The surface this binder covers is built mostly from β-strands, with hydrophobic side chains lying among threonines, a few charged residues and adjoining loops. It belongs to a DUF6841 domain-containing protein from Mycobacteriaceae, and the binder is a helical miniprotein of 64 residues.

Target sequence: MPLDADSVDRWIAEYLGTFAACARGEVDMATLLPYYGVPLIFTSADGVTTVMTDDEAAAVIQSLIDGLRANGYHRTEVLHPEVTMLNSSSAVYRAAMSRRNSQNEEIDCPTVTYIVTDDVAGPRIVLLAAG

Starting binder: MSRRERLRRRIRRALAELFPDTSEEEIDRLVEALVDSVEDDLENLERLLEALLRAVEIQRRARR

Predicted structure:
Amino acid sequence: MPLDADSVDRWIAEYLGTFAACARGEVDMATLLPYYGVPLIFTSADGVTTVMTDDEAAAVIQSLIDGLRANGYHRTEVLHPEVTMLNSSSAVYRAAMSRRNSQNEEIDCPTVTYIVTDDVAGPRIVLLAAG
Amino acid sequence: MSRRERLRRRIRRALAELFPDTSEEEIDRLVEALVDSVEDDLENLERLLEALLRAVEIQRRARR
Repeated sequence: MPLDADSVDRWIAEYLGTFAACARGEVDMATLLPYYGVPLIFTSADGVTTVMTDDEAAAVIQSLIDGLRANGYHRTEVLHPEVTMLNSSSAVYRAAMSRRNSQNEEIDCPTVTYIVTDDVAGPRIVLLAAG
Repeated sequence: MSRRERLRRRIRRALAELFPDTSEEEIDRLVEALVDSVEDDLENLERLLEALLRAVEIQRRARR
């Protein structure tokens, strides 16, 4: 089944909810990991990380969660999302991501870019750029 | 041409190879998003290029 903009939008919303639930300890890492594909590229002002295995992905994502939790992270509110289809099996998702604490106060609001590709088992994030 | 501009051009080329049916305009937008994410830092542009070239090589091997 080819990807389209609406399905990518819904899938990213599901992912963000699952990420937040995992960060809150309500969902385990094994439920979150299938949203990521390997090789996975993470970029930010802090640098570039390339993830080649599921074990590496678990470690990297847990480190990200730990950092967010240290700042009180509770959930992500998406602002001005934009999906651009690259072809029938890949898309770019771009949005401002307002990360909120349990008091619904904004911790930060980076612009995030995801590249999503369709795999035999469904969509996967293969690149995440935060900046 | 500066080293930074040469790195950006190589990054663009790698992205175009990864996504060959994608318009030049959208590749350019993707380049800007990635460059902005690393705040145009030369060391990180080099690391980004290396990561993208590795992804290109993996894609080429999978197609064989």

All structures and outcomes here are computed predictions, untested by experiment. Each variant is built on and compared with the working design, the best one so far. Target residues are always marked as such, and all others are the binder's.

What does S37L/R47F/R54I do to the starting binder? Ser37 in helix 2 hydrogen-bonds to target Thr43, makes a backbone hydrogen bond with target Ala45 and rests against target Ala129. In helix 3, Arg47 lies on target Val48 and Arg54 on target Met52.

Prediction: The variant is far inferior by the score, and the binder cannot be placed reliably. Losing the serine hydroxyl may contribute, but the three effects cannot be separated.

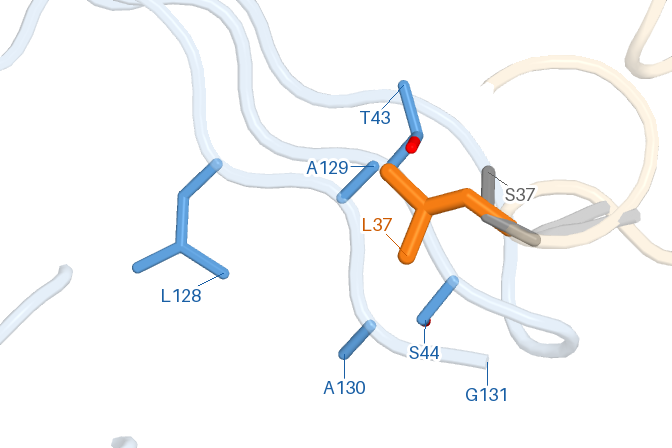
S37L overlaid on the earlier pose near target Thr43 and Ala129, with the old side chain gray, the new one orange and target residues blue. Throughout, dashed lines are the polar contacts of just the one model drawn; the discussion ignores those that don't recur across predictions.

How does L34K fare, putting lysine where Leu34 of helix 2 meets target Leu127?

Prediction: It is expected to be severely damaging, and no dependable binding mode emerges. The likely cause is the cost of burying a charge in a hydrophobic contact.

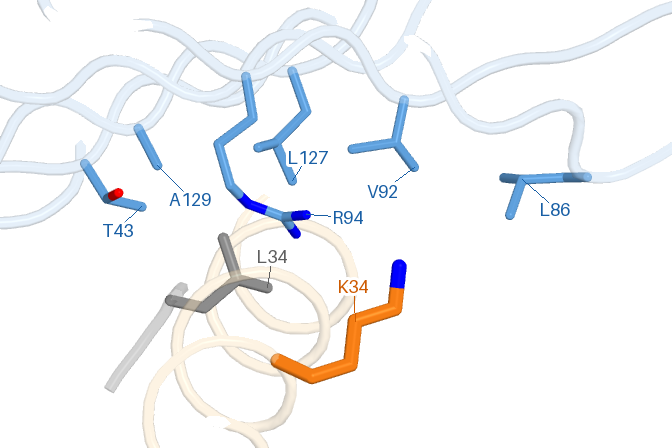
L34K overlaid on the earlier pose, with target Val92, Arg94 and Leu127.

What about L34I/L52F? Leu34 sits against target Leu127, while Leu52 in helix 3 only grazes target Ile41.

Prediction: The pair underperforms in silico and leaves the binder's position uncertain. Both sites remain hydrophobic, so side-chain shape may be the difficulty.

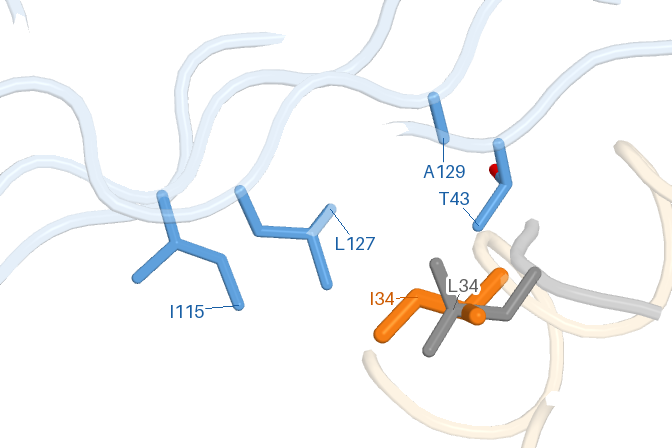
L34I beside target Thr43, Ile115, Leu127 and Ala129.

What follows from T22V? Thr22, in the loop before helix 2, leans on target Leu86 and hydrogen-bonds to its backbone.

Prediction: The mutation comes out as deleterious, with no well-defined complex. Valine has nearly the shape of threonine but lacks its hydroxyl, which suggests that the hydrogen bond helps hold the loop in this design.

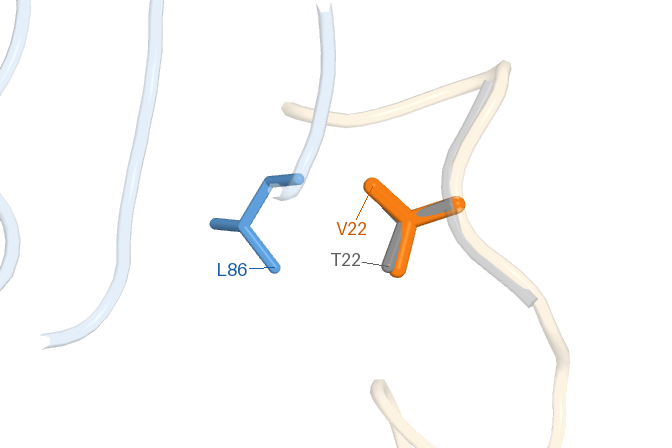
T22V next to target Leu86.

How does helix 3 respond to N44A/A51L/V56L? Asn44 brushes the target from Ala45 to Val48, Ala51 rests on target Ile41, and Val56 has no lasting target contact.

Prediction: The variant underperforms badly in silico and has no reliable placement. Leucine may be too large for position 51, though the other mutations could also be responsible.

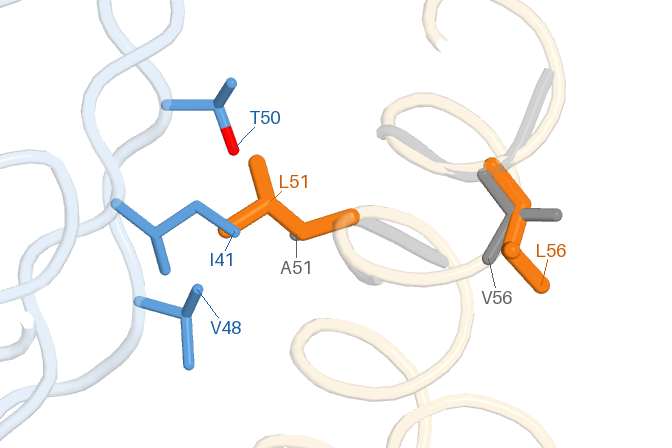
A51L and V56L overlaid on the earlier pose, with target Ile41, Val48 and Thr50.

What does L52F do alone, replacing the leucine that grazes target Ile41?

Prediction: It is inferior by the score. The ring reaches target Ile41 and Leu127, Leu30 gains target Val92, and Leu48 gains target Val48. Meanwhile Ser37 leaves target Ala129, and Arg29 is no longer close to target Arg94. The bulkier residue may shift the whole binder, so added contacts need not mean a better fit.

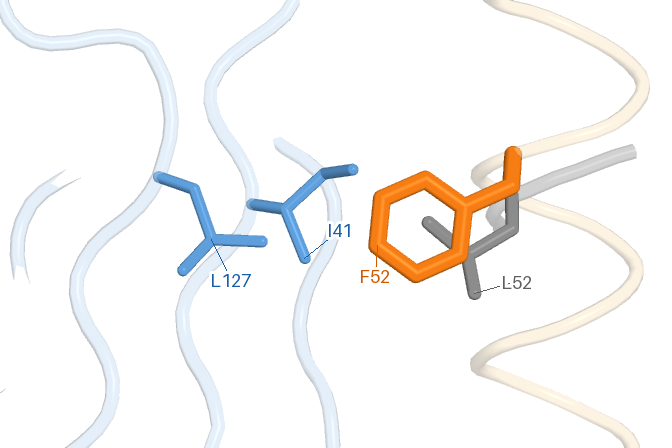
L52F with target Ile41 and Leu127.

Where does R29H/L30G/R54W lead? In helix 2, Arg29 forms a salt bridge with target Glu82 near the like charge of target Arg94, and Leu30 lies on target Ile115. Arg54 contacts target Met52.

Prediction: The combination is expected to be strongly deleterious, and the complex is poorly defined. Glycine removes a hydrophobic side chain and tends to weaken helices, while histidine probably forfeits the salt bridge. No single cause is isolated.

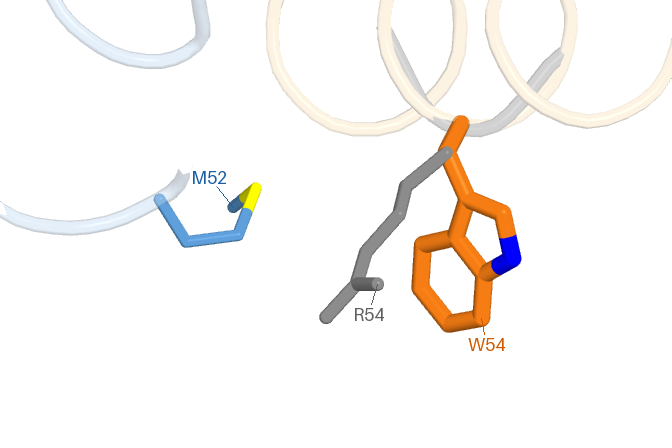
R54W overlaid on the earlier pose beside target Met52.

What happens when R47E reverses the charge of the helix 3 residue lying on target Val48?

Prediction: The mutation is computed to be advantageous and enters the working design. Glu47 keeps the contact with target Val48 and adds a hydrogen bond to its backbone. That bond may explain the gain, since a carboxylate can accept a hydrogen bond from a backbone amide and arginine's side chain cannot.

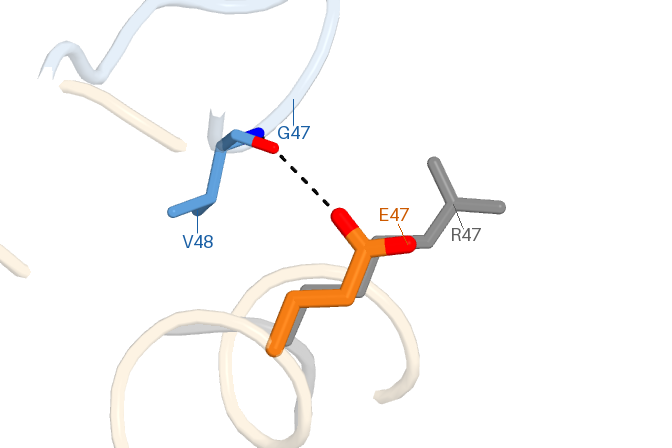
R47E alongside target Gly47 and Val48.

What is the effect of V38L, which adds a carbon where Val38 of helix 2 meets target Thr43?

Prediction: By the score it is far inferior, and no trustworthy placement is found. The space here probably suits compact valine better than the longer leucine.

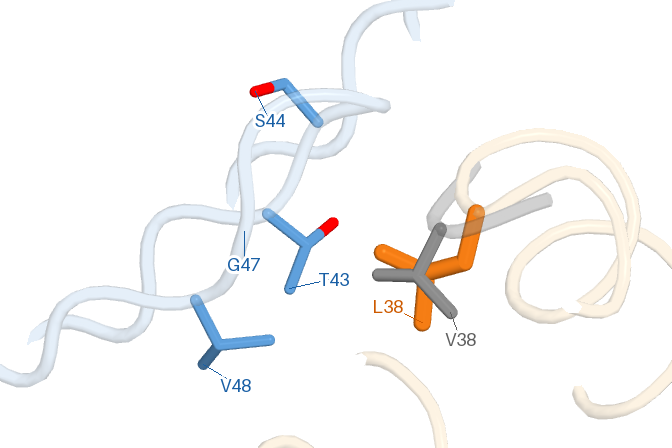
V38L near target Thr43, Ser44, Gly47 and Val48.

And N44D? Asn44 makes only glancing contact with the target stretch from Ser44 to Val48.

Prediction: This variant outperforms the working design by a wide margin in silico, so N44D joins R47E. Asp44 still only skims the target, but Leu30 gains target Leu86 and Val92, and Ser37 settles against target Thr43. Local contacts do not explain the gain. Aspartate often stabilizes the start of a helix and might thereby help seat the binder.

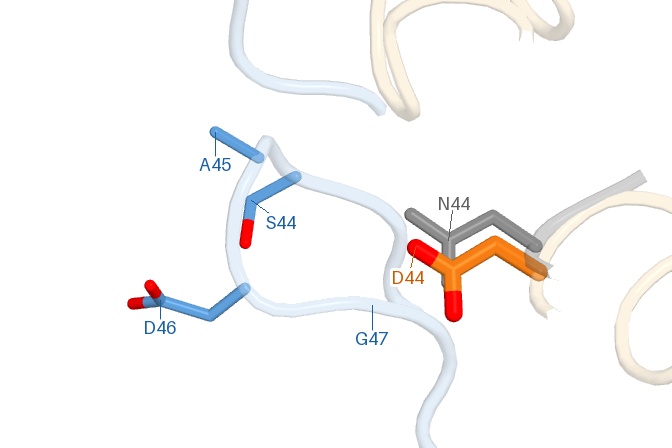
N44D beside target Ser44, Ala45, Asp46 and Gly47.

How does T22Y/I58L compare? Thr22 holds target Leu86 through packing and a hydrogen bond, and Ile58 in helix 3 rests on target Pro39.

Prediction: The pair is modelled as highly damaging, with no settled binding mode. Tyrosine may crowd the loop, although a cost from I58L cannot be excluded.

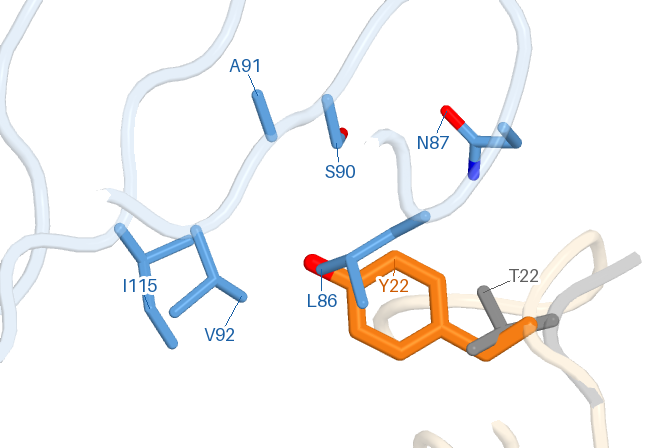
T22Y overlaid on the earlier pose among target Leu86, Asn87, Ser90 and Ile115.

What if D44W/E47L/A51I makes helix 3 more hydrophobic? Asp44 skims target Ala45, Gly47 and Val48, Glu47 lies on target Val48, and Ala51 now meets target Ile41 and Thr50.

Prediction: The result is far inferior by the score, and its placement is unreliable. Both acidic residues that helped individually are gone, which plausibly matters, and the added bulk may also interfere.

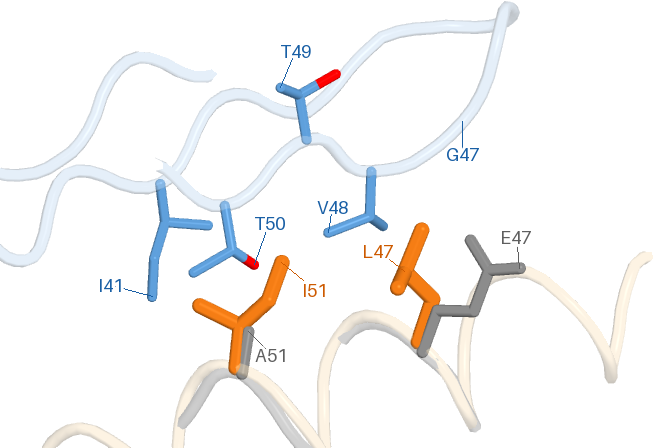
A51I and E47L overlaid on the earlier pose, with target Ile41, Val48 and Thr50.

What comes of T22A, shortening the threonine that touches target Leu86 and bonds to its backbone?

Prediction: It underperforms in silico. Ala22 still touches target Leu86, but the hydrogen bond disappears, as does one from the Pro20 backbone to target Asn87. As with valine, the loop seems less well anchored without the hydroxyl in this setting.

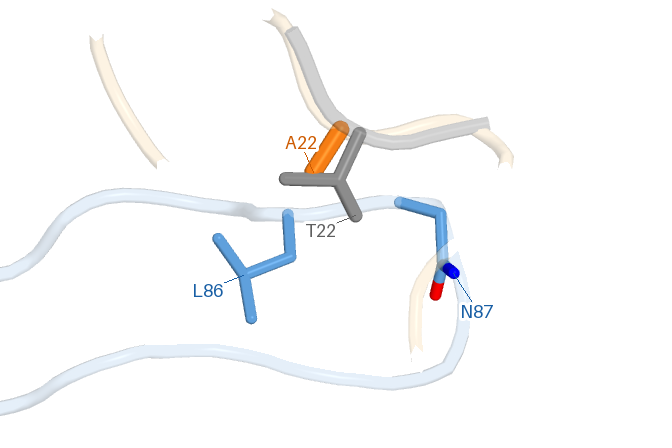
T22A with target Leu86 and Asn87.

What results from F19A/T22Y/R54S? Phe19 in the loop lies against target Leu86, Ser90 and Ile115, Thr22 touches and bonds to target Leu86, and Arg54 rests on target Met52.

Prediction: The combination is computed to be very damaging, leaving the binding mode unresolved. Alanine probably leaves a gap where the ring was, and Tyr22 may again crowd the loop, but no mutation can be singled out.

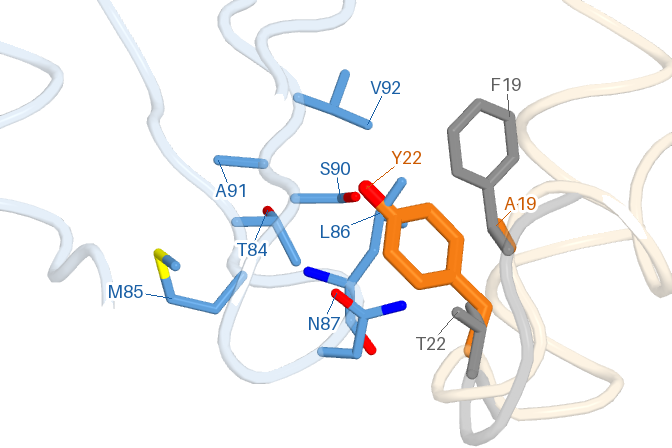
F19A and T22Y overlaid on the earlier pose, with target Leu86, Asn87, Ser90 and Val92.

How does L52F behave with R47E/N44D in place, now that Leu52 sits against target Ile41?

Prediction: Here it is expected to be strongly deleterious, and the binder has no dependable position. The penalty is larger than before, perhaps because leucine already fills the available space.

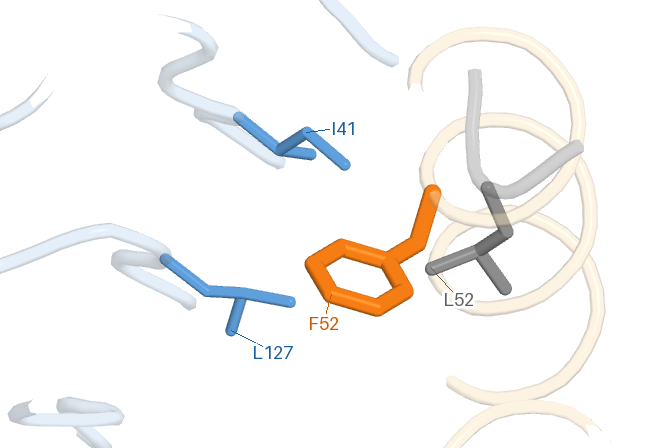
L52F near target Ile41 and Leu127.

What does D21R/T22Y/D44A bring? Asp21 in the loop lightly touches target Leu86 and Asn87, Thr22 bonds to target Leu86, and Asp44 skims target Ala45, Gly47 and Val48.

Prediction: The variant underperforms heavily in silico and gives no clear complex. It shares Tyr22 with two earlier poor variants and gives up the helpful Asp44, so there are several possible causes.

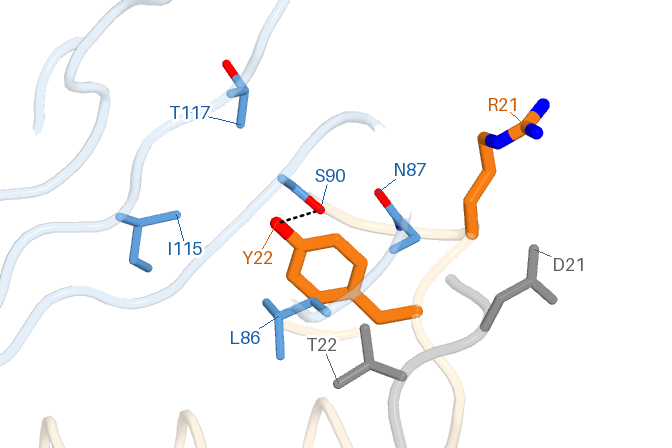
T22Y and D21R with target Leu86, Asn87, Ser90 and Thr117.

How does F19Y/E26A turn out? Phe19 nestles against target Leu86, Ser90 and Ile115. Glu26 in helix 2 contacts target Thr84 and Leu86 and forms a salt bridge with target Arg94.

Prediction: The pair is computed to be beneficial, and both mutations are carried forward. Tyr19 keeps the same partners, while Ala26 loses the salt bridge and only grazes the target from Thr84 to Leu86. Ser37 packs less closely on target Thr43, and Arg29 parts from target Arg94. Less repulsion between those arginines may help, but neither mutation can be credited alone.

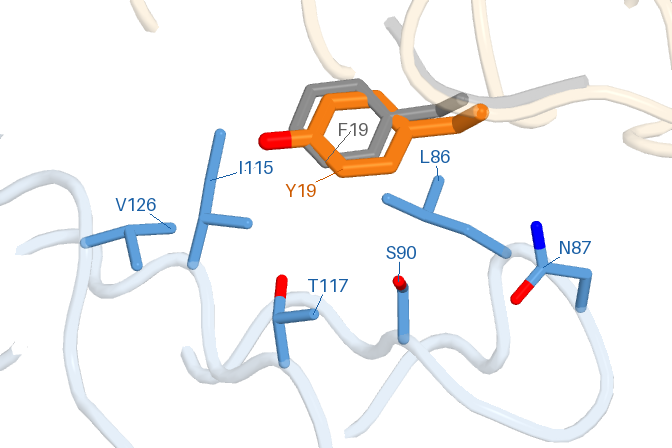
F19Y among target Leu86, Ser90, Ile115 and Val126.

What is the outcome of D21G/T22A/D36E? Asp21 brushes target Leu86 and Asn87, Thr22 leans on target Leu86 and bonds to its backbone, and Asp36 in helix 2 just reaches target Gly131.

Prediction: The variant is superior by the score and becomes the working design. Glu36 forms a salt bridge with target Arg94, Gly21 skims target Leu86, and Leu30 loses its contact with that leucine. Ala22 rests on target Leu86 and now hydrogen-bonds to it backbone to backbone. T22A alone was deleterious earlier, so context seems to matter: flexible glycine may let the backbone replace the lost hydroxyl, or the longer glutamate's salt bridge may outweigh the loss.

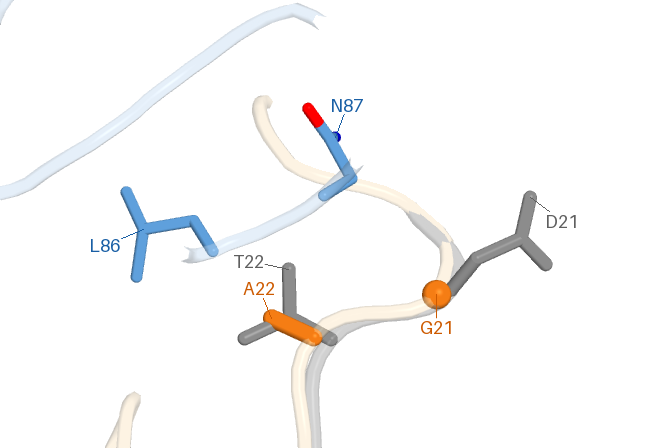
T22A and D21G beside target Leu86 and Asn87.

This last variant is the best design overall. It carries F19Y/D21G/T22A/E26A/D36E/N44D/R47E, far outperforms the starting binder in silico, and has a confidently predicted interface.

Final binder: MSRRERLRRRIRRALAELYPGASEEAIDRLVEALVESVEDDLEDLEELLEALLRAVEIQRRARR

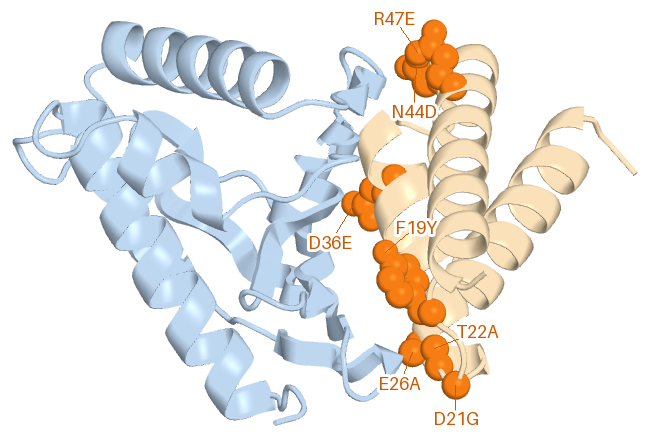
The whole final complex, with the target pale blue, the binder pale orange and the side chains that differ from the start as orange spheres.

Against this target, the predictions favor a closely fitted hydrophobic center. It consists of an aromatic ring at position 19 against target Leu86, Ser90 and Ile115, Leu30 on target Val92 and Ile115, Leu34 on target Leu127, compact Val38 on target Thr43 and small Ala51 on target Ile41. Arg54 and Ile58 extend the contact to target Met52 and Pro39.

Around that center they favor specific polar partners: a small residue at position 22 that hydrogen-bonds to the backbone of target Leu86, Ser37 bonding to target Thr43 and Ala45, Arg29 opposite target Glu82, and Glu36 opposite target Arg94. The acidic Asp44 and Glu47 near target Val48 have the clearest support, since each helps as a single mutation.

The predictions disfavor lysine at position 34, leucine at 38, phenylalanine at 52, and removing the Thr22 hydroxyl without a replacement bond. Tyrosine at 22 and larger side chains at 37 or 51 also look risky, though they appear only alongside other mutations.